User: The target is the tyrosine--tRNA ligase SYY-like C-terminal domain-containing protein from Bacteroidota.

Target sequence: MNIEERDLLDIFEGVPQFDIAKSDLEPGIQIIDLLAQKSKVFQSNGEARRMLQSNAVSINKLKVTADKVLKLDDLIKGKYILVQKGKKNYFLLKVV

Starting nanobody, numbered sequentially along the chain: QVQLVESGGGLVQAGGSLRLSCAASGLTFSTYATGWFRQAPGKEREFVAAIIWDDLINYADSVKGRFTISRDNSKNTQYLQMNSLKPEDTAVYYCAAFSLSGFGFRGGGAYWGQGTQVTVSS

Model: However plausible, the structures and binding effects that follow are all computed, not measured.

User: In the first round, the binder mutations are isoleucine 52 to alanine, phenylalanine 103 to tyrosine and glycine 104 to asparagine. Does this variant bind more tightly or more loosely than the starting design?

Model: Neither; predicted binding is about the same. Ala52 in CDR2 still meets target Phe12, as does binder Trp53 now. In CDR3, Tyr103 loses the packing on target Asn60 and Leu62, and Asn104 stays peripheral. The starting design remains the running best.

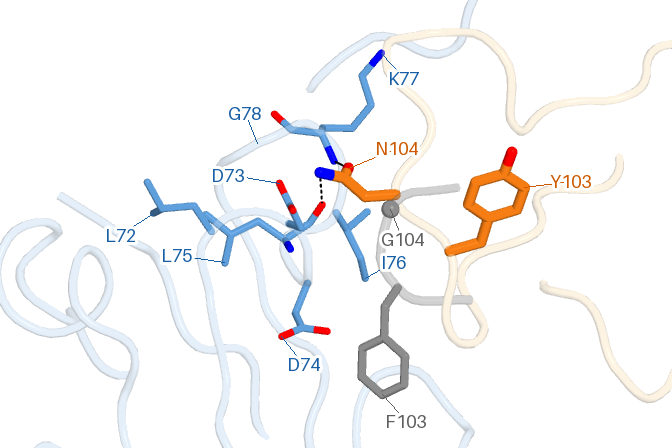
Phenylalanine 103 to tyrosine and glycine 104 to asparagine near target Asp73 to Lys77, with old side chains gray, new ones orange and target residues blue. Each close-up shows one of several predicted models, with close polar atoms joined by dashes; the discussion ignores those that don't recur across predictions.

User: Evaluate the effect on affinity of phenylalanine 98 to serine with leucine 100 to phenylalanine.

Model: Predicted affinity decreases, and no reliable pose emerges. In CDR3, Phe98 covers target Ile3, Asp7 and Ile11, while Leu100 touches target Phe12. Small, polar serine may leave that largely hydrophobic surface uncovered, though neither mutation is tested alone.

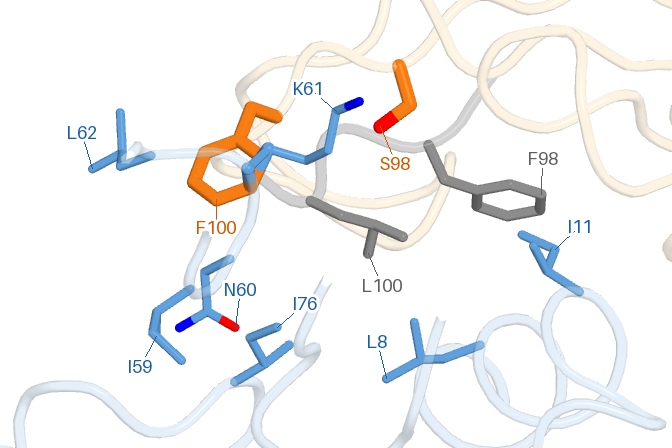
Leucine 100 to phenylalanine and phenylalanine 98 to serine, with target Leu8, Ile11 and Ile76.

User: How does asparagine 58 to lysine, leucine 100 to phenylalanine and tyrosine 111 to phenylalanine compare with the running best?

Model: It probably matches it. Phe100 trades target Phe12 for a broader patch including Leu8, Ile76 and Leu82, so the ring can fit. Lys58 in CDR2 keeps the hydrogen bond to the target backbone at Glu13 but loses the one at Ile11. Position 111 makes no lasting contact either way. Nothing is kept.

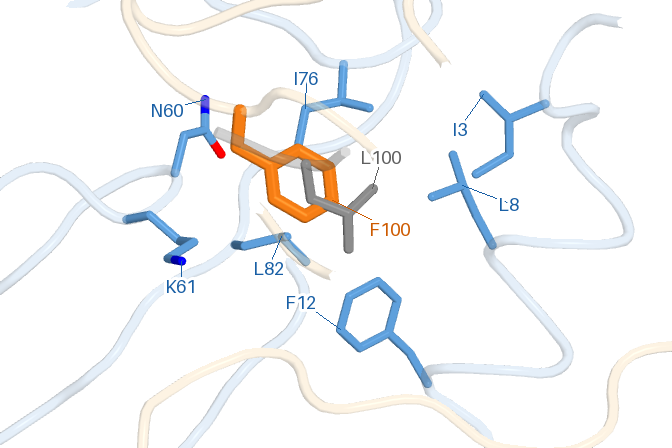
Leucine 100 to phenylalanine among target Leu8, Phe12, Ile76 and Leu82.

User: Would isoleucine 52 to valine, glycine 104 to aspartate and glycine 108 to glutamate mature affinity?

Model: No, predicted affinity stays flat, although the pose shifts. Val52 still rests on target Phe12. The two CDR3 glycines only graze the target, and the acids replacing them find no stable partner.

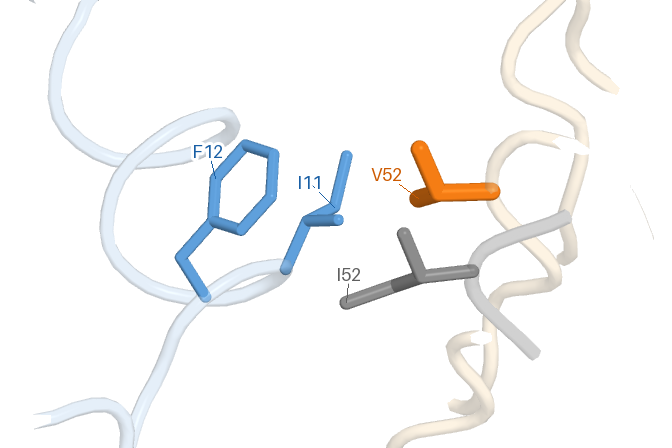
Isoleucine 52 to valine beside target Ile11 and Phe12.

User: Is tryptophan 53 to aspartate, leucine 100 to arginine and alanine 110 to glycine an improvement?

Model: No, a predicted regression, without a dependable pose. Trp53 lies against target Lys61, Leu82 and Tyr90, Leu100 against Phe12, and Ala110 in CDR3 against Ile3. Adding charges and removing a methyl group plausibly spoils this nonpolar packing.

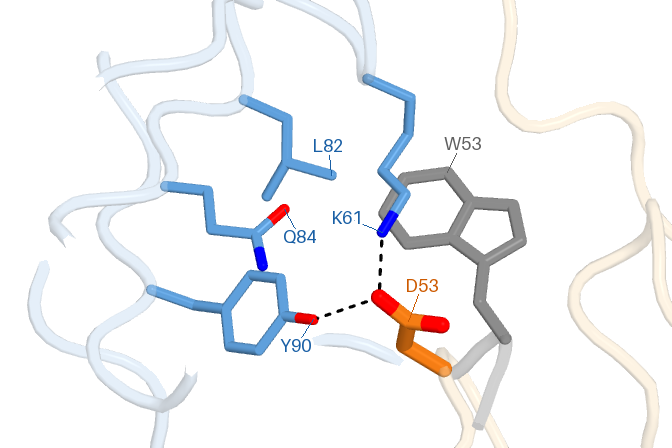
Tryptophan 53 to aspartate, with target Lys61, Leu82, Gln84 and Tyr90.

User: Is the binder worse after tryptophan 53 to glutamine, leucine 100 to isoleucine and glycine 102 to asparagine?

Model: No, it is expected to bind about the same. Gln53 gives up target Leu82 but hydrogen-bonds to Gln84 and Tyr90, while Ile100 adds target Lys61, Ile76 and Leu82. Binder position 102 loses its backbone bond to target Asn60, and binder Asp55 its bond to Tyr90. Gains and losses may cancel; the starting design stays.

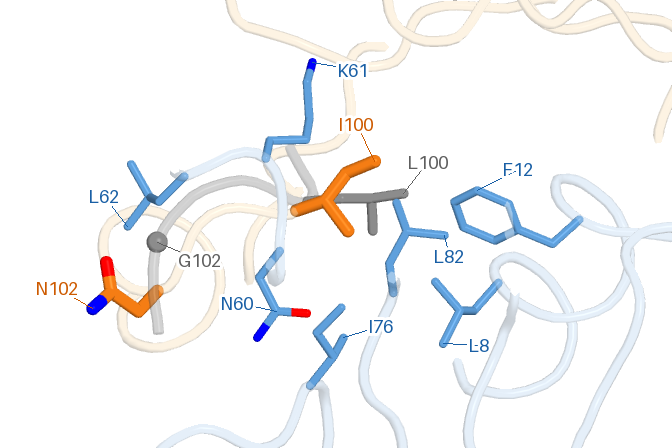
Leucine 100 to isoleucine and glycine 102 to asparagine, with target Phe12, Asn60 and Ile76.

User: Does leucine 100 to phenylalanine, glycine 108 to tryptophan and alanine 110 to aspartate tighten or loosen binding?

Model: It is predicted to tighten it, and this becomes the running best. Phe100 extends beyond target Phe12 to Ile3, Leu8 and Ile76. Trp108 covers target Ile3, Leu8, Ile76 and Lys77, where glycine hardly reached the surface. Asp110 adds a hydrogen bond to the backbone of target Ile3. The two rings seem to bury one hydrophobic patch together, but the credit belongs to all three mutations.

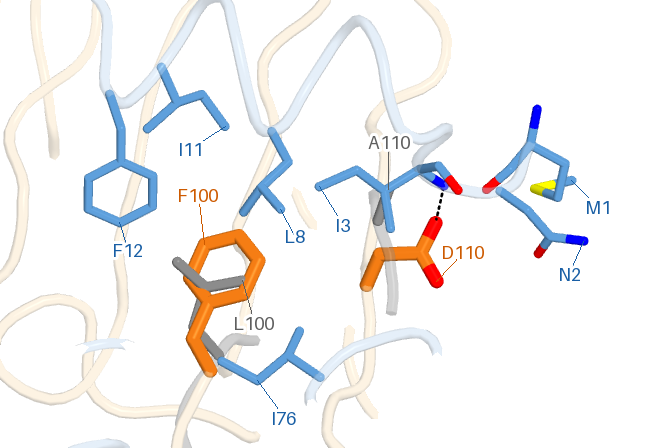
Leucine 100 to phenylalanine and alanine 110 to aspartate, with target Asn2, Ile3, Leu8 and Phe12.

User: What happens to affinity with isoleucine 52 to proline, phenylalanine 98 to threonine and phenylalanine 100 to tryptophan?

Model: Computed affinity falls, and the pose becomes uncertain. All three original residues touch the target's hydrophobic surface around Ile3, Ile11 and Phe12. Proline could distort CDR2, threonine covers less, and tryptophan may be too bulky.

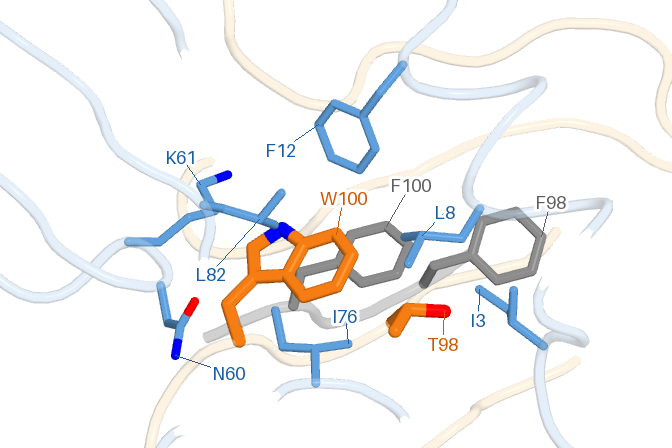
Phenylalanine 100 to tryptophan and phenylalanine 98 to threonine, with target Ile3, Leu8 and Phe12.

User: Evaluate aspartate 55 to methionine, phenylalanine 98 to tyrosine and phenylalanine 103 to leucine against the running best.

Model: It probably underperforms by a wide margin, with no trustworthy pose. In the running best, Asp55 touches target Lys88, Phe98 sits on Ile3 and Ile11, and Phe103 spreads over a patch including Ile59, Leu62 and Val64. A hydroxyl buried at 98 or lost area at 103 could each contribute.

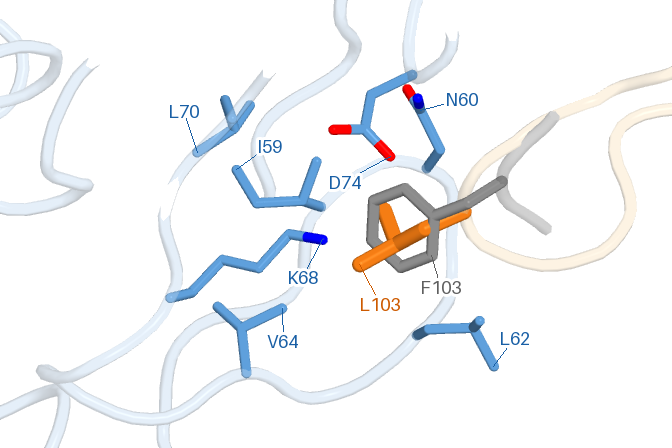
Phenylalanine 103 to leucine, with target Ile59, Leu62, Val64 and Asp74.

User: Do phenylalanine 100 to methionine, phenylalanine 103 to valine and glycine 104 to aspartate mature affinity?

Model: No, modelled affinity is level, so they are not kept. Flexible, nonpolar Met100 retains target Leu8, Phe12 and Ile76. Val103 leaves its patch, and Asp104 only brushes target Lys77. As the pose shifts, binder Trp108 loses target Ile76 and Lys77, but binder Asp110 forms a salt bridge with Lys77, perhaps compensating. The ring at 103 appears dispensable here.

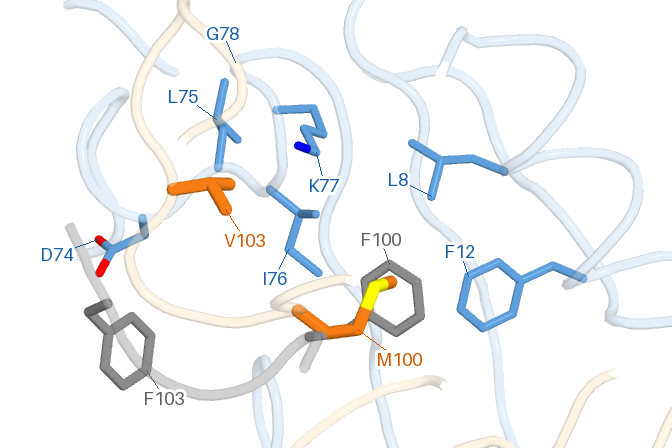
Phenylalanine 100 to methionine and phenylalanine 103 to valine, with target Leu8, Phe12, Ile76 and Lys77.

User: Does phenylalanine 98 to alanine, tryptophan 108 to glycine and aspartate 110 to alanine improve binding?

Model: No, the prediction is a large regression, with no credible pose. All three original side chains meet target Ile3. Removing two rings and the group that bonds to its backbone probably strips away the grip on the target's N-terminal end.

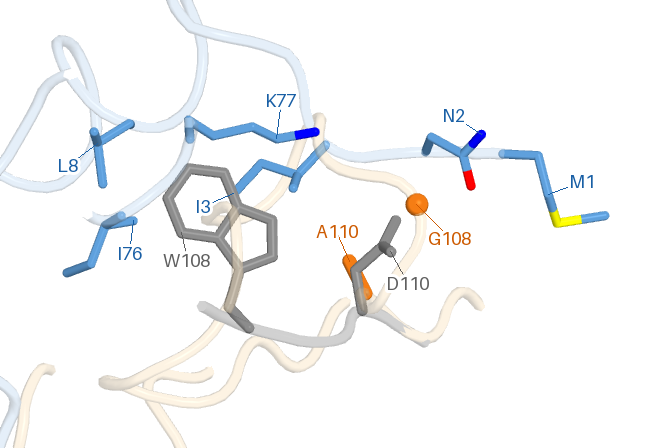
Tryptophan 108 to glycine and aspartate 110 to alanine, with the variant laid onto the earlier pose near target Ile3, Leu8 and Ile76.

User: Does the binder get worse with isoleucine 52 to phenylalanine and phenylalanine 105 to tyrosine?

Model: No, it is predicted to bind better and becomes the running best. Phe52 keeps target Ile11 and Phe12 and also reaches Tyr90. Nearby, binder Thr31 and Asp54 gain hydrogen bonds to target Lys61 and Lys88. Position 105 in CDR3 stays off the target, so the larger ring at 52 is the likelier, though unproven, cause.

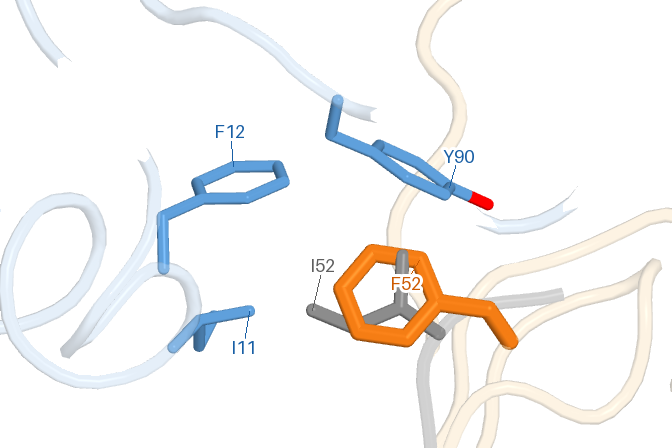
Isoleucine 52 to phenylalanine among target Ile11, Phe12 and Tyr90.

User: Is binding tighter or looser with phenylalanine 52 to leucine, phenylalanine 100 to glutamine and phenylalanine 103 to aspartate?

Model: Far looser, by prediction. Leu52 falls short of target Tyr90, and the new bonds from binder Thr31 and Asp54 vanish. Gln100 abandons target Phe12 and Leu82, and Asp103 leaves the patch around target Leu62. Polar side chains seem poorly suited to these greasy surfaces.

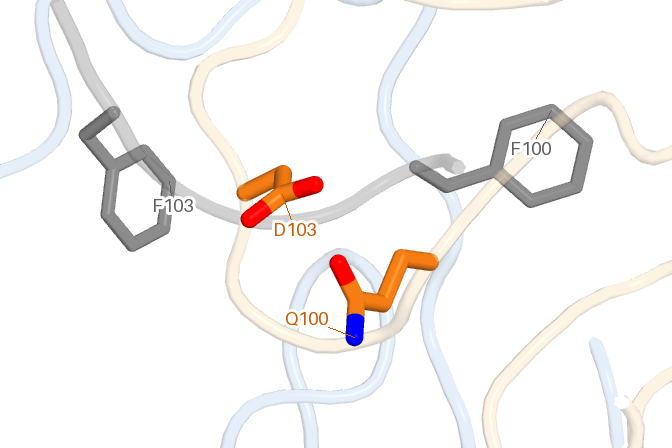
Phenylalanine 103 to aspartate and phenylalanine 100 to glutamine, with the old binder laid onto the new pose and no target residue close enough to draw.

User: Evaluate the effect on affinity of glycine 102 to tryptophan and glycine 104 to aspartate.

Model: There is no discernible predicted effect, and neither is kept. Trp102 finds no lasting contact, position 104 loses its backbone bond to target Asp74, and binder Phe103 slips off target Ile59, Val64 and Lys68. This stretch of CDR3 may contribute less than its contacts suggest.

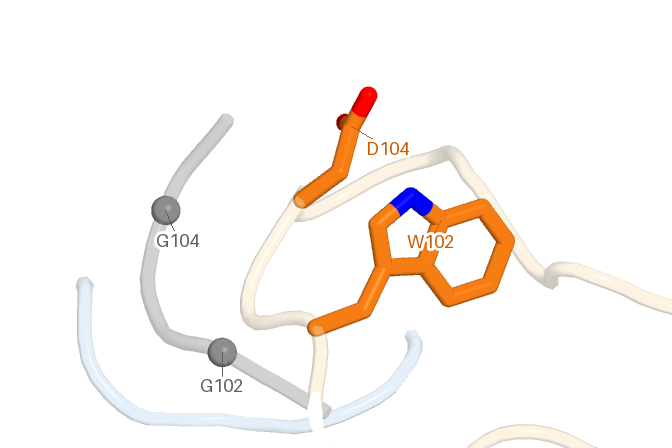
Glycine 102 to tryptophan and glycine 104 to aspartate, with the old binder laid onto the new pose and no target residue in drawing range.

User: How does aspartate 55 to glutamate, asparagine 58 to leucine and serine 101 to glutamate compare with the running best?

Model: It probably outperforms it, and takes its place. Leu58 exchanges a hydrogen bond to the backbone of target Ile11 for packing on Ile11, Phe12 and Val15. Glu101 in CDR3 forms a salt bridge with target Lys61, which serine only skimmed. Position 55 still just grazes target Lys88. Added burial and charge pairing could both help.

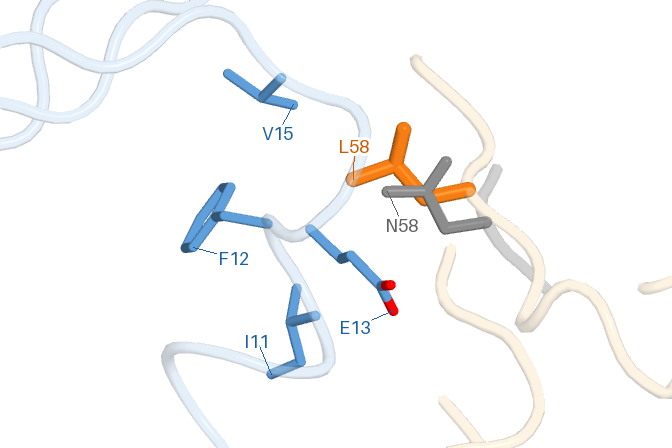
Asparagine 58 to leucine beside target Ile11, Phe12 and Val15.

User: Would tyrosine 32 to threonine, aspartate 54 to phenylalanine and leucine 56 to tyrosine count as affinity maturation?

Model: No, they sharply erode predicted affinity, and the pose is unresolved. Tyr32 in CDR1 scarcely meets target Lys61. In CDR2, Asp54 hydrogen-bonds to target Tyr90 and the Lys88 backbone, and Leu56 leans on both residues. Phenylalanine cannot make those side-chain bonds, and two rings may crowd the site.

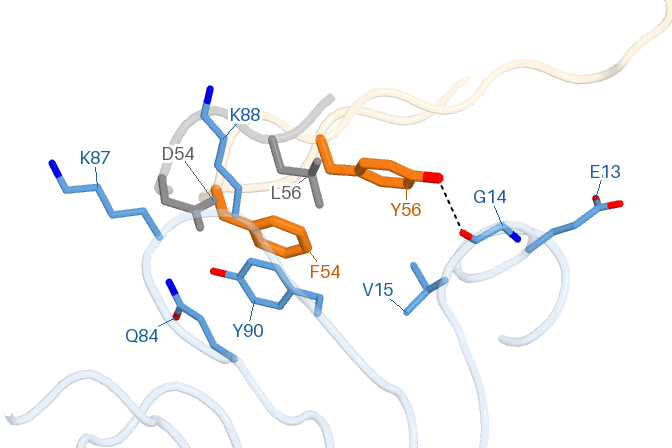
Aspartate 54 to phenylalanine and leucine 56 to tyrosine near target Gln84, Lys88 and Tyr90.

User: Is leucine 56 to phenylalanine, serine 99 to alanine and phenylalanine 100 to histidine an improvement?

Model: No, a large predicted regression. More polar His100 loses target Leu8, Phe12 and Leu82, touching only Lys61. Phe56 keeps target Lys88 and Tyr90, but binder Asp54 moves from Lys88 to Gln84. Position 99 stays out of contact. Lost burial at 100 is a plausible contributor.

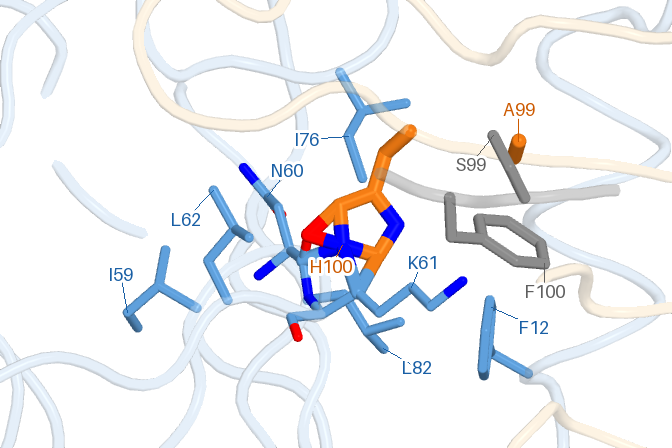
Phenylalanine 100 to histidine and serine 99 to alanine, with target Phe12, Lys61 and Leu82.

User: Is the binder worse after glutamate 55 to aspartate and tyrosine 105 to phenylalanine?

Model: No, computed binding is about the same, and the running best stands. Position 55 still only brushes target Lys88, and 105 remains unengaged. Both mutations restore starting residues, suggesting that the earlier gains come from Phe52 and from Leu58, Glu101 or both.

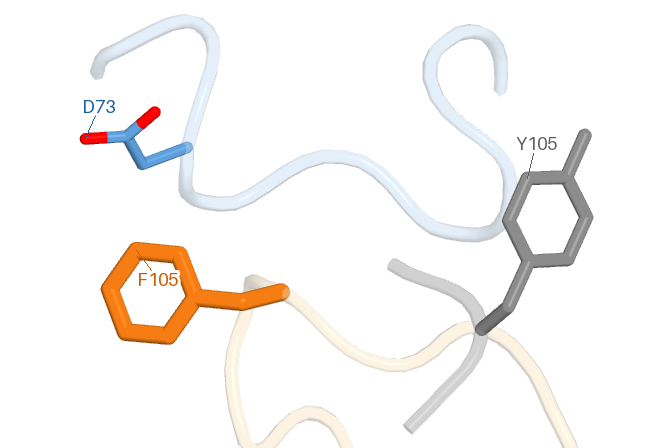
Tyrosine 105 to phenylalanine near target Asp73, with the old binder laid onto the new pose.

User: Does leucine 56 to isoleucine with glycine 104 to threonine bind more tightly or more loosely?

Model: More loosely, in the predictions. Ile56 keeps target Lys88 and Tyr90, but binder Asp54 again trades Lys88 for Gln84. Thr104 loses glycine's backbone bond to target Asp73. Since earlier rounds tolerate substitutions at 104, the disturbed CDR2 is the stronger suspect, though it is not isolated.

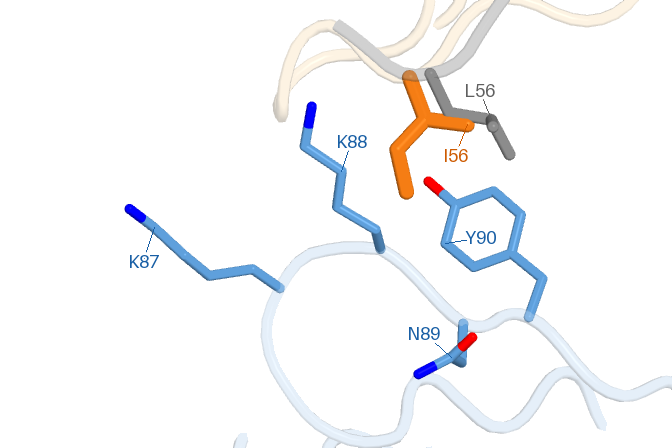
Leucine 56 to isoleucine beside target Lys88 and Tyr90.

User: Which design is best overall?

Model: The one from round 15, predicted to bind far better than the start, with a confidently modelled interface. It carries Phe52, Glu55, Leu58, Phe100, Glu101, Tyr105, Trp108 and Asp110.

Final sequence: QVQLVESGGGLVQAGGSLRLSCAASGLTFSTYATGWFRQAPGKEREFVAAIFWDELILYADSVKGRFTISRDNSKNTQYLQMNSLKPEDTAVYYCAAFSFEGFGYRGWGDYWGQGTQVTVSS

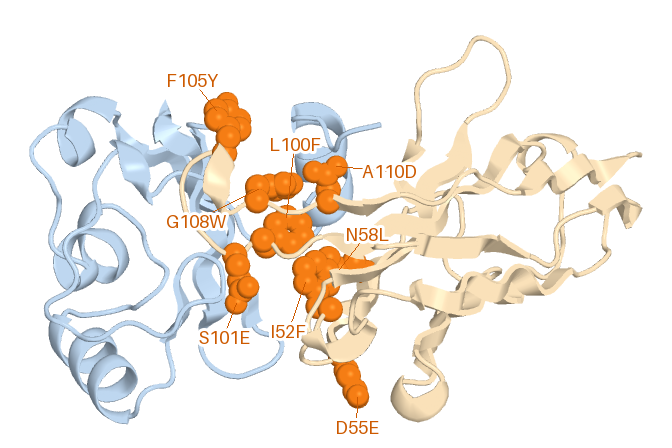
The final complex, with the target pale blue, the binder pale orange and side chains that differ from the start as orange spheres.

User: What does this target want from a binder?

Model: The predictions favor broad nonpolar coverage of target Ile3, Leu8, Ile11, Phe12 and Ile76. The binder supplies it with phenylalanines at 52, 98 and 100, leucine at 58 and tryptophan at 108, backed by framework Phe37 and Phe47. Methionine also seems acceptable at 100.

Around that core, they favor matched polar partners: binder Asp54 for target Lys88 and Tyr90, Glu101 for Lys61, and Asp110 for the Ile3 backbone. Framework Glu44 and Arg45 pair with target Arg6 and Asp7. Binder positions 55 and 105 matter little, and 102 to 104 often tolerate change.

The predictions argue against replacing Phe98 or Leu56, putting polar, charged or oversized side chains at 100, and losing Asp54's hydrogen bonds. Those warnings come from combined mutations, so each position's share remains an inference.